# Minibinder variants against ribosome-binding factor A

Target, ribosome-binding factor A: MSSWRPESVGRFIQQTLSELVQAKVKDPRLGYVTVTGCRVSKDLKVARVFVSVMGDDEQRSDSMDTLNRAASFLRRELAGQLRMRHTPELIFDYDDSIERGSRITKLLDDIKASEESGHGARDTADR

Starting binder: SPNYSEEDLRLLLRALMLLMEFIASGDEEALERVKRIQEILKERGDTSGAKMVQRHINFAEEGQ

Predicted complex (target, then binder):
Amino acid sequence: MSSWRPESVGRFIQQTLSELVQAKVKDPRLGYVTVTGCRVSKDLKVARVFVSVMGDDEQRSDSMDTLNRAASFLRRELAGQLRMRHTPELIFDYDDSIERGSRITKLLDDIKASEESGHGARDTADR
Amino acid sequence: SPNYSEEDLRLLLRALMLLMEFIASGDEEALERVKRIQEILKERGDTSGAKMVQRHINFAEEGQ
């Protein structure tokens, strides 16, 4: 029997999409896209691809919509060609961990700067 | 040109989704279509794209 594991499939998809985005995406509507992770369901039919998009909120939203519409279109096209009942999905989710960590770090830095003019600093706990 | 790069992007995304179908269901037709996409990329002169698809084929065969 095949020994496909979700983690191994996820690493392959992440590597593949990272290379594809860097090498082949020349669409200015997508902004600067970085693939940061991929999680694959136990049944191997859904891959959630986490991406970071550099740009303002509107460009980020447009990039996510464009990616998910492209994936949905290809999924539908392949379902028709292969006549499958259960066609796999690529779902692109925004990875806000970098943005959230930067916001918390900035907030803690603001508190630390205020406390250093009066009193000491505190450790950050969030990533 | 954007048209050339856009077509190869579509081919590569299609190849990835076909690989996922093969992995999830064992559909050998899906893997054969991945191999056909590789030939199309070679015919278009996209050697970097063809190398990406070769890794799809290798991954599929190693999981068998």
């Amino acid at each position: 029997m095949s020994s496909w594991r979700p983690e191994s499939v996820g690493r392959f998809i992440q590597q593949t999409l990272s290379e594809l985005v860097q090498a082949k995406v020349k669409d200015p509507r997508l902004g600067y896209v970085t693939v940061t992770g991929c999680r694959v369901s136990k049944d191997l039919k859904v891959a959630r691809v986490f991406v970071s998009v550099m740009g303002d909120d509107e460009q980020r939203s447009d990039s996510m919509d464009t990616l998910n519409r492209a994936a949905s279109f290809l999924r539908r096209e392949l379902a028709g060609q292969l006549r499958m009942r259960h066609t796999p999905e690529l779902i692109f989710d925004y990875d806000d961990s970098i943005e959230r960590g930067s916001r918390i770090t900035k907030l803690l830095d603001d508190i630390k700067a205020s406390e250093e003019s009066g009193h000491g600093a505190r450790d950050t706990a969030d990533r | 040109s954007p048209n050339y790069s856009e077509e190869d992007l579509r081919l590569l995304l299609r190849a990835l989704m076909l690989l996922m179908e093969f992995i999830a269901s064992g559909d050998e037709e899906a893997l054969e279509r991945v191999k056909r996409i590789q030939e199309i990329l070679k015919e278009r002169g996209d050697t970097s794209g063809a190398k990406m698809v070769q890794r799809h084929i290798n991954f599929a065969e190693e999981g068998q």

All structures and binding effects here are model predictions, and experiments might show something different.

## 1. p.Arg14Leu/p.Met17Lys/p.Phe59Leu

In binder helix 1, Arg14 forms a salt bridge with target Glu77, and Met17 lies against target Leu74, Arg75 and Leu78. In helix 3, Phe59 covers target Trp4, Val9 and Phe12.

Predicted affinity falls sharply. The binder shifts: Leu14 meets target Glu77 and Leu78, Lys17 hydrogen-bonds to target Thr87 and Pro88, and Leu59 has no steady partner. Lost hydrophobic packing is a likely cause.

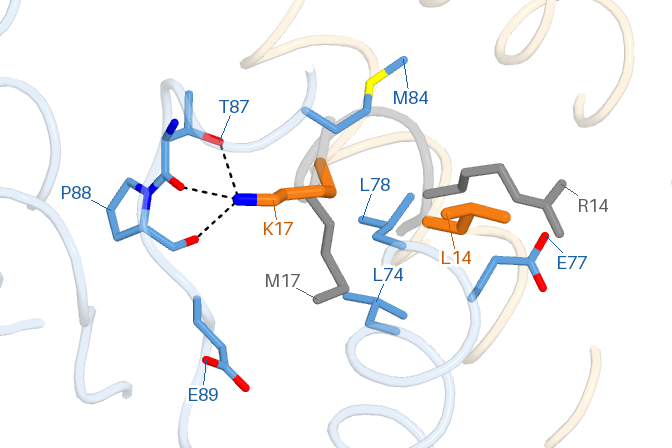
p.Met17Lys/p.Arg14Leu near target Leu74, Glu77, Leu78 and Thr87, with old side chains gray, new ones orange and target residues blue. Throughout, dashed lines are the polar contacts of just the one model drawn; only those that persist from model to model count as bonds in the text.

## 2. p.Leu12Asn/p.Leu13Arg/p.Glu21Ser

Both binder leucines touch target Leu20, Leu13 also reaches target Leu74, and Glu21 rests on target Met84 and Pro88. The variant ranks far worse than the start and has no reliable placement. Polar side chains probably suit this hydrophobic patch poorly.

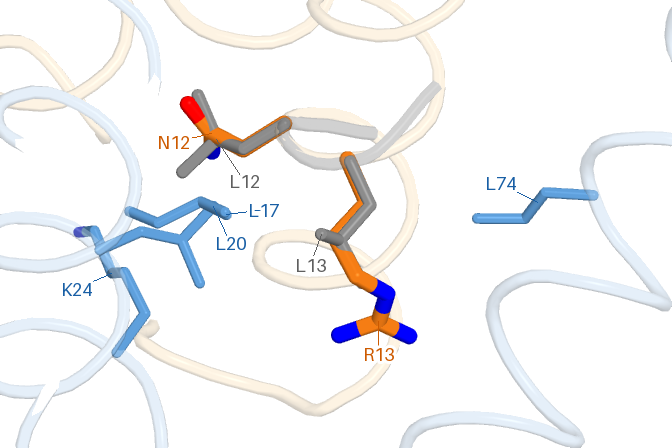
p.Leu13Arg/p.Leu12Asn overlaid on the earlier pose, near target Leu17, Leu20 and Leu74.

## 3. p.Leu9Arg/p.Arg14Lys

Binder Leu9 grazes target Leu20, while Arg14 contacts target Glu77 and Leu78. The pair is predicted to be very damaging, and the binding geometry becomes uncertain. Since lysine preserves the charge at 14, the new charge beside target Leu20 may matter more.

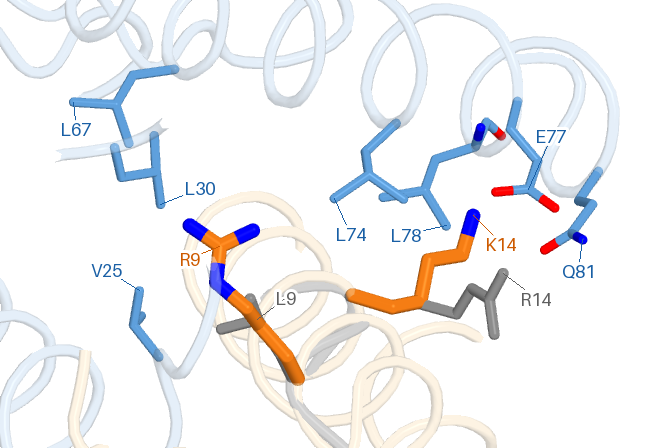
p.Leu9Arg/p.Arg14Lys on the earlier pose, near target Leu67, Glu77 and Leu78.

## 4. p.Asp46Glu/p.Arg55Ala

Binder loop residue Asp46 has no lasting target contact, whereas Arg55 in helix 3 pairs with target Glu19. Predicted affinity decreases steeply, with no dependable pose. Losing the salt bridge seems a likelier cause than the conservative loop change.

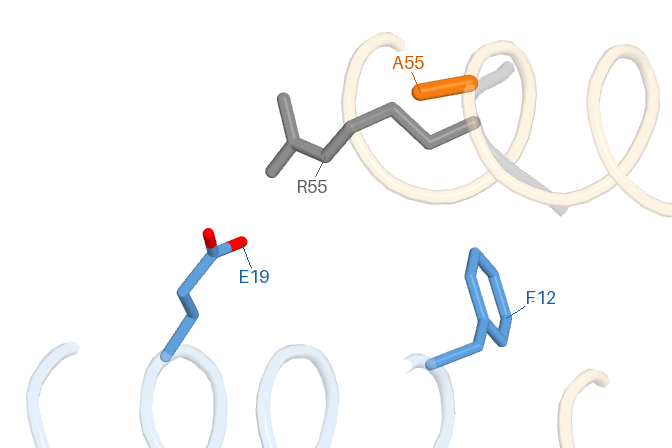
p.Arg55Ala on the earlier pose, beside target Phe12 and Glu19.

## 5. p.Met20Ile/p.Glu21Gly/p.Gly49Ile

Binder Met20 sits among target Ile13, Pro88 and Leu90, and Glu21 touches target Met84 and Pro88. Gly49, in binder helix 3, makes no steady contact. This variant ranks much worse and cannot be placed confidently. Branched isoleucine may fit poorly where flexible methionine sits, and glycine may weaken helix 1.

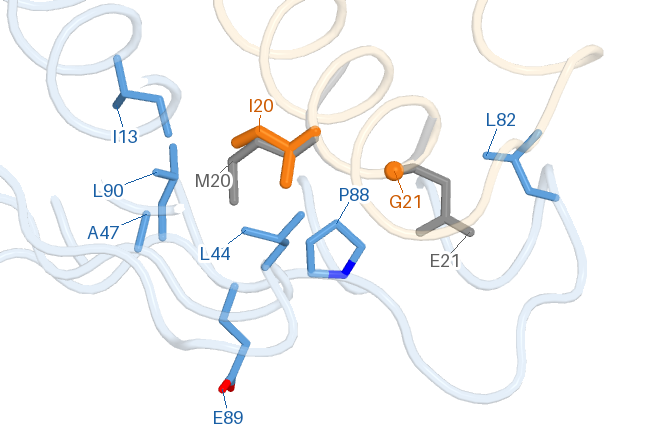
p.Met20Ile/p.Glu21Gly on the earlier pose, near target Ile13, Pro88 and Leu90.

## 6. p.Ser5Ala/p.Ala30Ser/p.Gly63Asp

Binder Ser5 (loop) and Ala30 (helix 2) lack stable target contacts, and Gly63 (helix 3) only brushes target Ser2, Ser3 and Trp4. Predicted affinity falls greatly, and the pose is unresolved. These sparse contacts do not explain the loss.

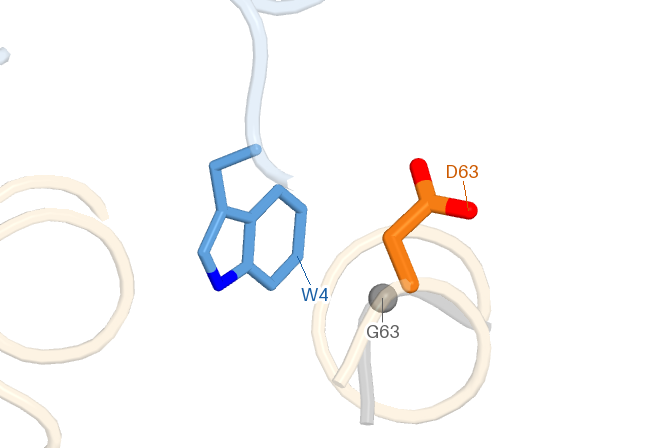
p.Gly63Asp on the earlier pose, beside target Trp4.

## 7. p.Leu12Arg/p.Leu13His

Binder Leu12 and Leu13 share target Leu20, and Leu13 also meets target Leu74. The changes are predicted to be highly damaging, so the starting binder remains the working design. No clear pose emerges; as in variant 2, this surface appears to favor nonpolar partners.

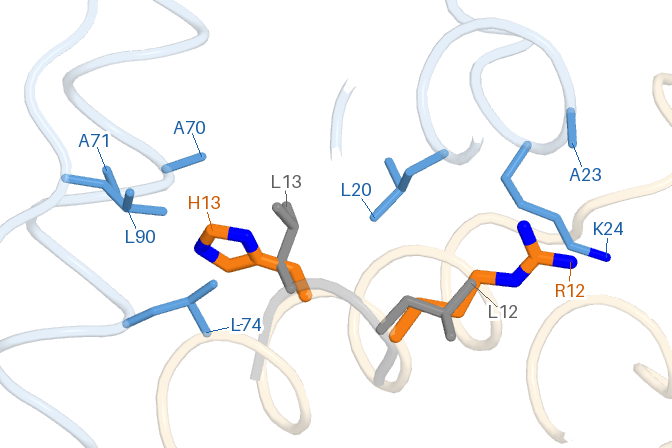
p.Leu13His/p.Leu12Arg on the earlier pose, near target Leu20, Leu74 and Leu90.

## 8. p.Arg33Glu/p.His56Phe

Arg33 in binder helix 2 skims target Gln81 and Leu82, and His56 in helix 3 rests on target Phe12.

Predicted affinity increases, and both changes enter the working design. Glu33 hydrogen-bonds to target Gln81, while Phe56 spans target Phe12 and Thr16. The larger, less polar ring plausibly covers this surface better, though either change could supply the gain.

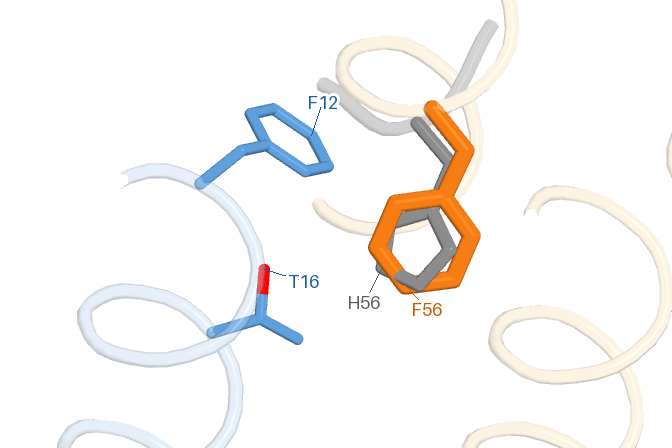
p.His56Phe beside target Phe12 and Thr16.

## 9. p.Leu16Glu/p.Glu33Gln

Binder Leu16 nestles against target Ile13, Thr16 and Leu17, and Glu33 bonds to target Gln81. The variant ranks far worse than the working design, with no trustworthy placement. Glutamine can still hydrogen-bond, so burying a charge at 16 is the likelier problem.

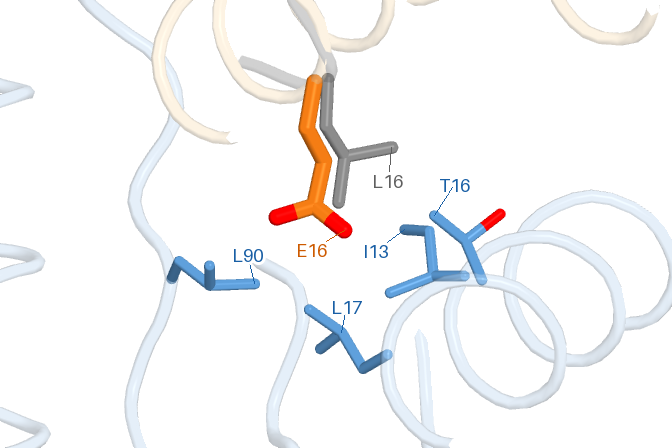
p.Leu16Glu on the earlier pose, among target Ile13, Thr16, Leu17 and Leu90.

## 10. p.Glu21Ala/p.Phe56Asn

Binder Glu21 contacts target Met84 and Pro88, and Phe56 covers target Phe12 and Thr16. Predicted affinity decreases sharply, leaving the pose in doubt. Both replacements are smaller and probably give up packing at two separate sites.

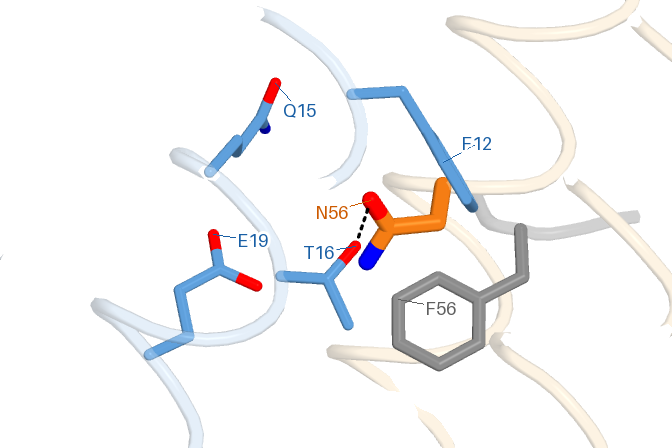
p.Phe56Asn near target Phe12, Gln15, Thr16 and Glu19.

## 11. p.Leu9Phe/p.Arg14Leu/p.Met52Leu

In the working design, Leu9 touches target Leu20, and Arg14 lies on target Leu78 while hydrogen-bonding to target Gln81. Met52 in helix 3 meets target Glu19 and Leu20.

The combination is predicted to be advantageous, and all three changes carry forward. Phe9 reaches target Leu20 and Lys24, Leu14 joins target Leu74, Leu78 and Leu82, and Leu52 contacts target Thr16 and Leu20. Broader hydrophobic coverage may explain the gain, although no change is isolated. Leu14 also appears in variant 1, suggesting that the accompanying changes cause that loss.

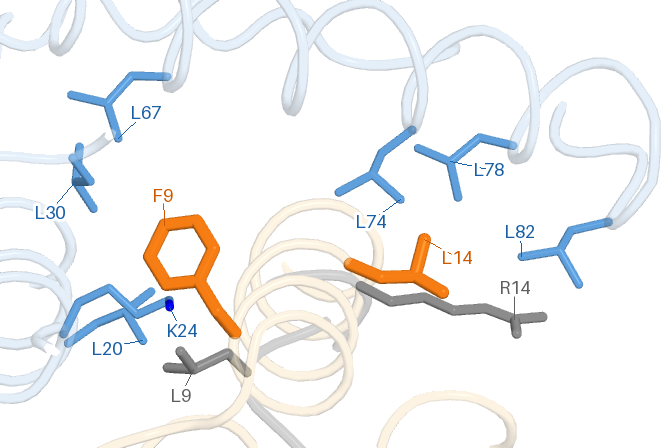
p.Arg14Leu/p.Leu9Phe near target Leu20, Lys24, Leu74, Leu78 and Leu82.

## 12. p.Leu18Phe/p.Phe22Ile/p.Glu33Gln

Binder Leu18 contacts target Leu78 and Met84, Phe22 leans on target Trp4, and Glu33 now only grazes target Leu82 and Met84.

Predicted affinity falls steeply. Phe18 trades target Leu78 for Leu82, Ile22 scarcely reaches target Trp4, and Gln33 has no steady partner. Binder Glu21 also loses a hydrogen bond to the backbone of target Thr87. Reduced aromatic packing and a disturbed fit along helix 1 may both contribute.

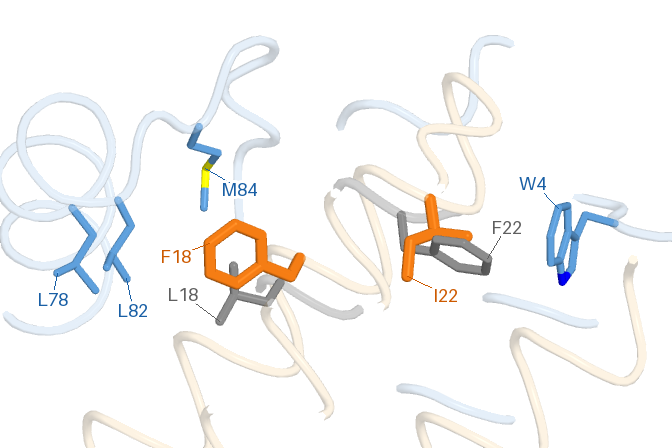
p.Leu18Phe/p.Phe22Ile near target Trp4, Leu78, Leu82 and Met84.

## 13. p.Glu21Trp/p.Ile23Asp

Binder Glu21 now hydrogen-bonds to the backbone of target Arg85, His86 and Thr87, while Ile23 fits against target Trp4, Val9 and Leu44. This variant ranks much worse and lacks a convincing pose. Tryptophan cannot accept hydrogen bonds as a carboxylate does, and aspartate brings charge to a nonpolar site, so both are plausible causes.

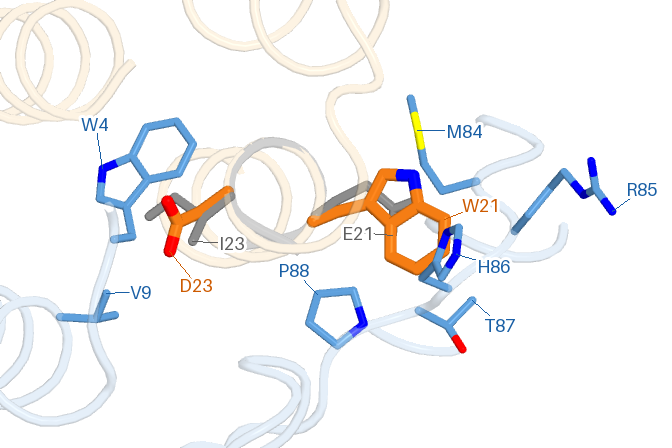
p.Glu21Trp/p.Ile23Asp on the earlier pose, near target Trp4, Val9 and Met84 through Pro88.

## 14. p.Glu29Tyr/p.Leu52Phe/p.Arg55Gln

Glu29 in binder helix 2 brushes target Met84, Leu52 touches target Thr16 and Leu20, and Arg55 pairs with target Glu19.

A large decrease in predicted affinity follows. Tyr29 meets target Leu82 and Met84, Phe52 contacts target Glu19, Leu20 and Ala23, and Gln55 lies on target Phe12. The new packing may fail to offset the lost salt bridge, consistent with variant 4.

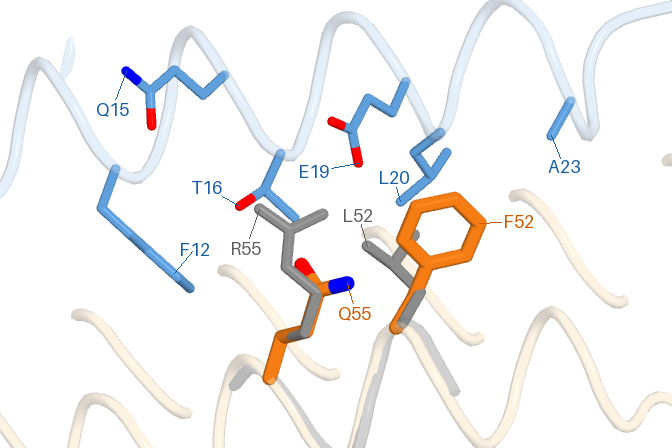
p.Leu52Phe/p.Arg55Gln near target Phe12, Thr16, Glu19, Leu20 and Ala23.

## 15. p.Phe59Leu/p.Gly63Leu/p.Gln64Tyr

Binder Phe59 covers target Trp4, Val9 and Phe12, the Gly63 backbone hydrogen-bonds to target Ser3, and terminal Gln64 skims target Trp4. The set is predicted to be severely damaging, and its placement is uncertain. Variant 1 also removes the ring at 59, hinting that leucine cannot fill this aromatic site.

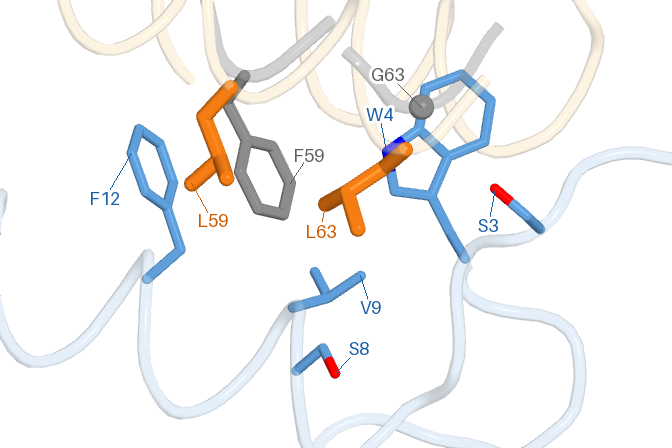
p.Phe59Leu/p.Gly63Leu on the earlier pose, near target Ser3, Trp4, Val9 and Phe12.

## 16. p.Glu6Pro/p.Glu29Lys

Glu6, at the start of binder helix 1, sits against the like-charged target Asp27, and Glu29 lightly touches target Met84. Predicted affinity is essentially unchanged, and the working design stays as it is. Pro6 contacts target Lys26, while Lys29 touches target Met84 and bonds to the backbone of target Leu82. These positions seem tolerant, though opposing effects could cancel.

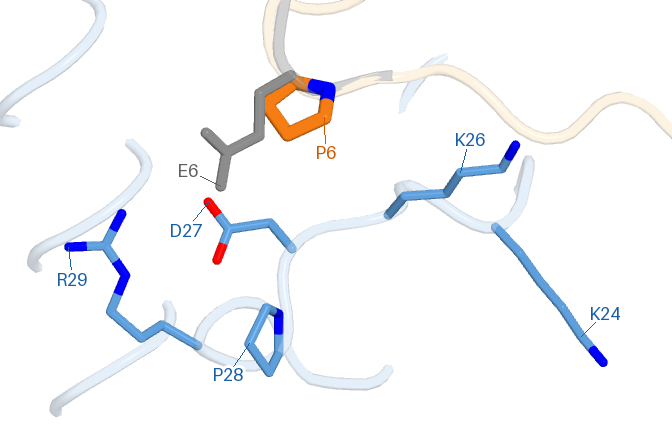
p.Glu6Pro near target Lys26, Asp27 and Arg29.

## 17. p.Glu6Arg/p.Ile23Tyr

Binder Glu6 adjoins target Asp27, and Ile23 contacts target Trp4, Val9 and Leu44. The variant ranks worse. Arg6 gains a salt bridge to target Asp27 but approaches the positive target Arg29, and Tyr23 retains only target Trp4. Tyrosine may be too bulky for the site that isoleucine fills.

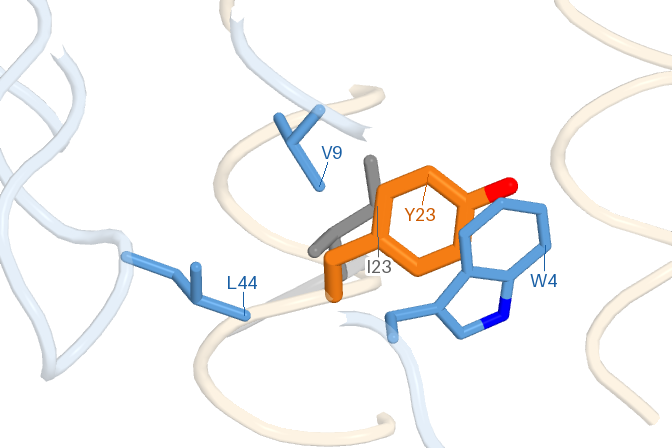
p.Ile23Tyr beside target Trp4, Val9 and Leu44.

## The final design and what the target favors

Variant 11 is the best overall and ranks far better than the start, with a confidently predicted interface. It carries p.Leu9Phe/p.Arg14Leu/p.Arg33Glu/p.Met52Leu/p.His56Phe.

Final binder: SPNYSEEDFRLLLLALMLLMEFIASGDEEALEEVKRIQEILKERGDTSGAKLVQRFINFAEEGQ

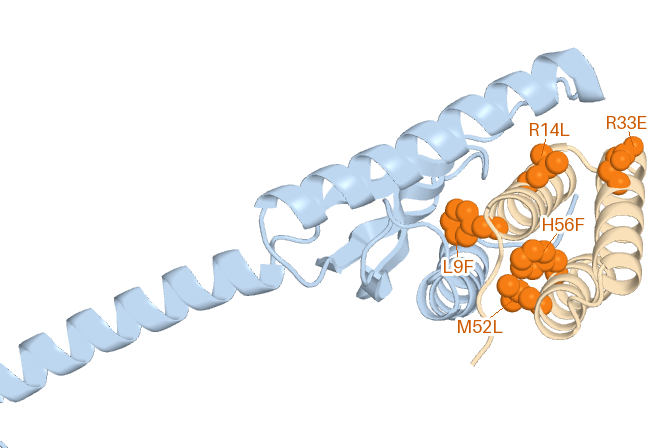
The final complex, with the target pale blue, the binder pale orange and side chains that differ from the start as orange spheres.

The predictions favor a hydrophobic face on binder helix 1. Phe9 and Leu12 cover target Leu20; Leu13, Leu14, Met17 and Leu18 gather around target Leu74 and Leu78; and Leu16 and Met20 meet target Ile13. Around target Trp4 and Phe12, they favor aromatic rings at binder positions 22, 56 and 59, with a compact aliphatic residue at 23. Leucine at 52 fits against target Thr16 and Leu20.

Two polar anchors accompany this packing: binder Glu21 at the backbone of target Arg85 through Thr87, and binder Arg55 opposite target Glu19. Variants that remove either anchor, shrink those rings or put polar groups into the hydrophobic face all rank far worse. Because every variant combines changes, preferences at individual positions remain inferences.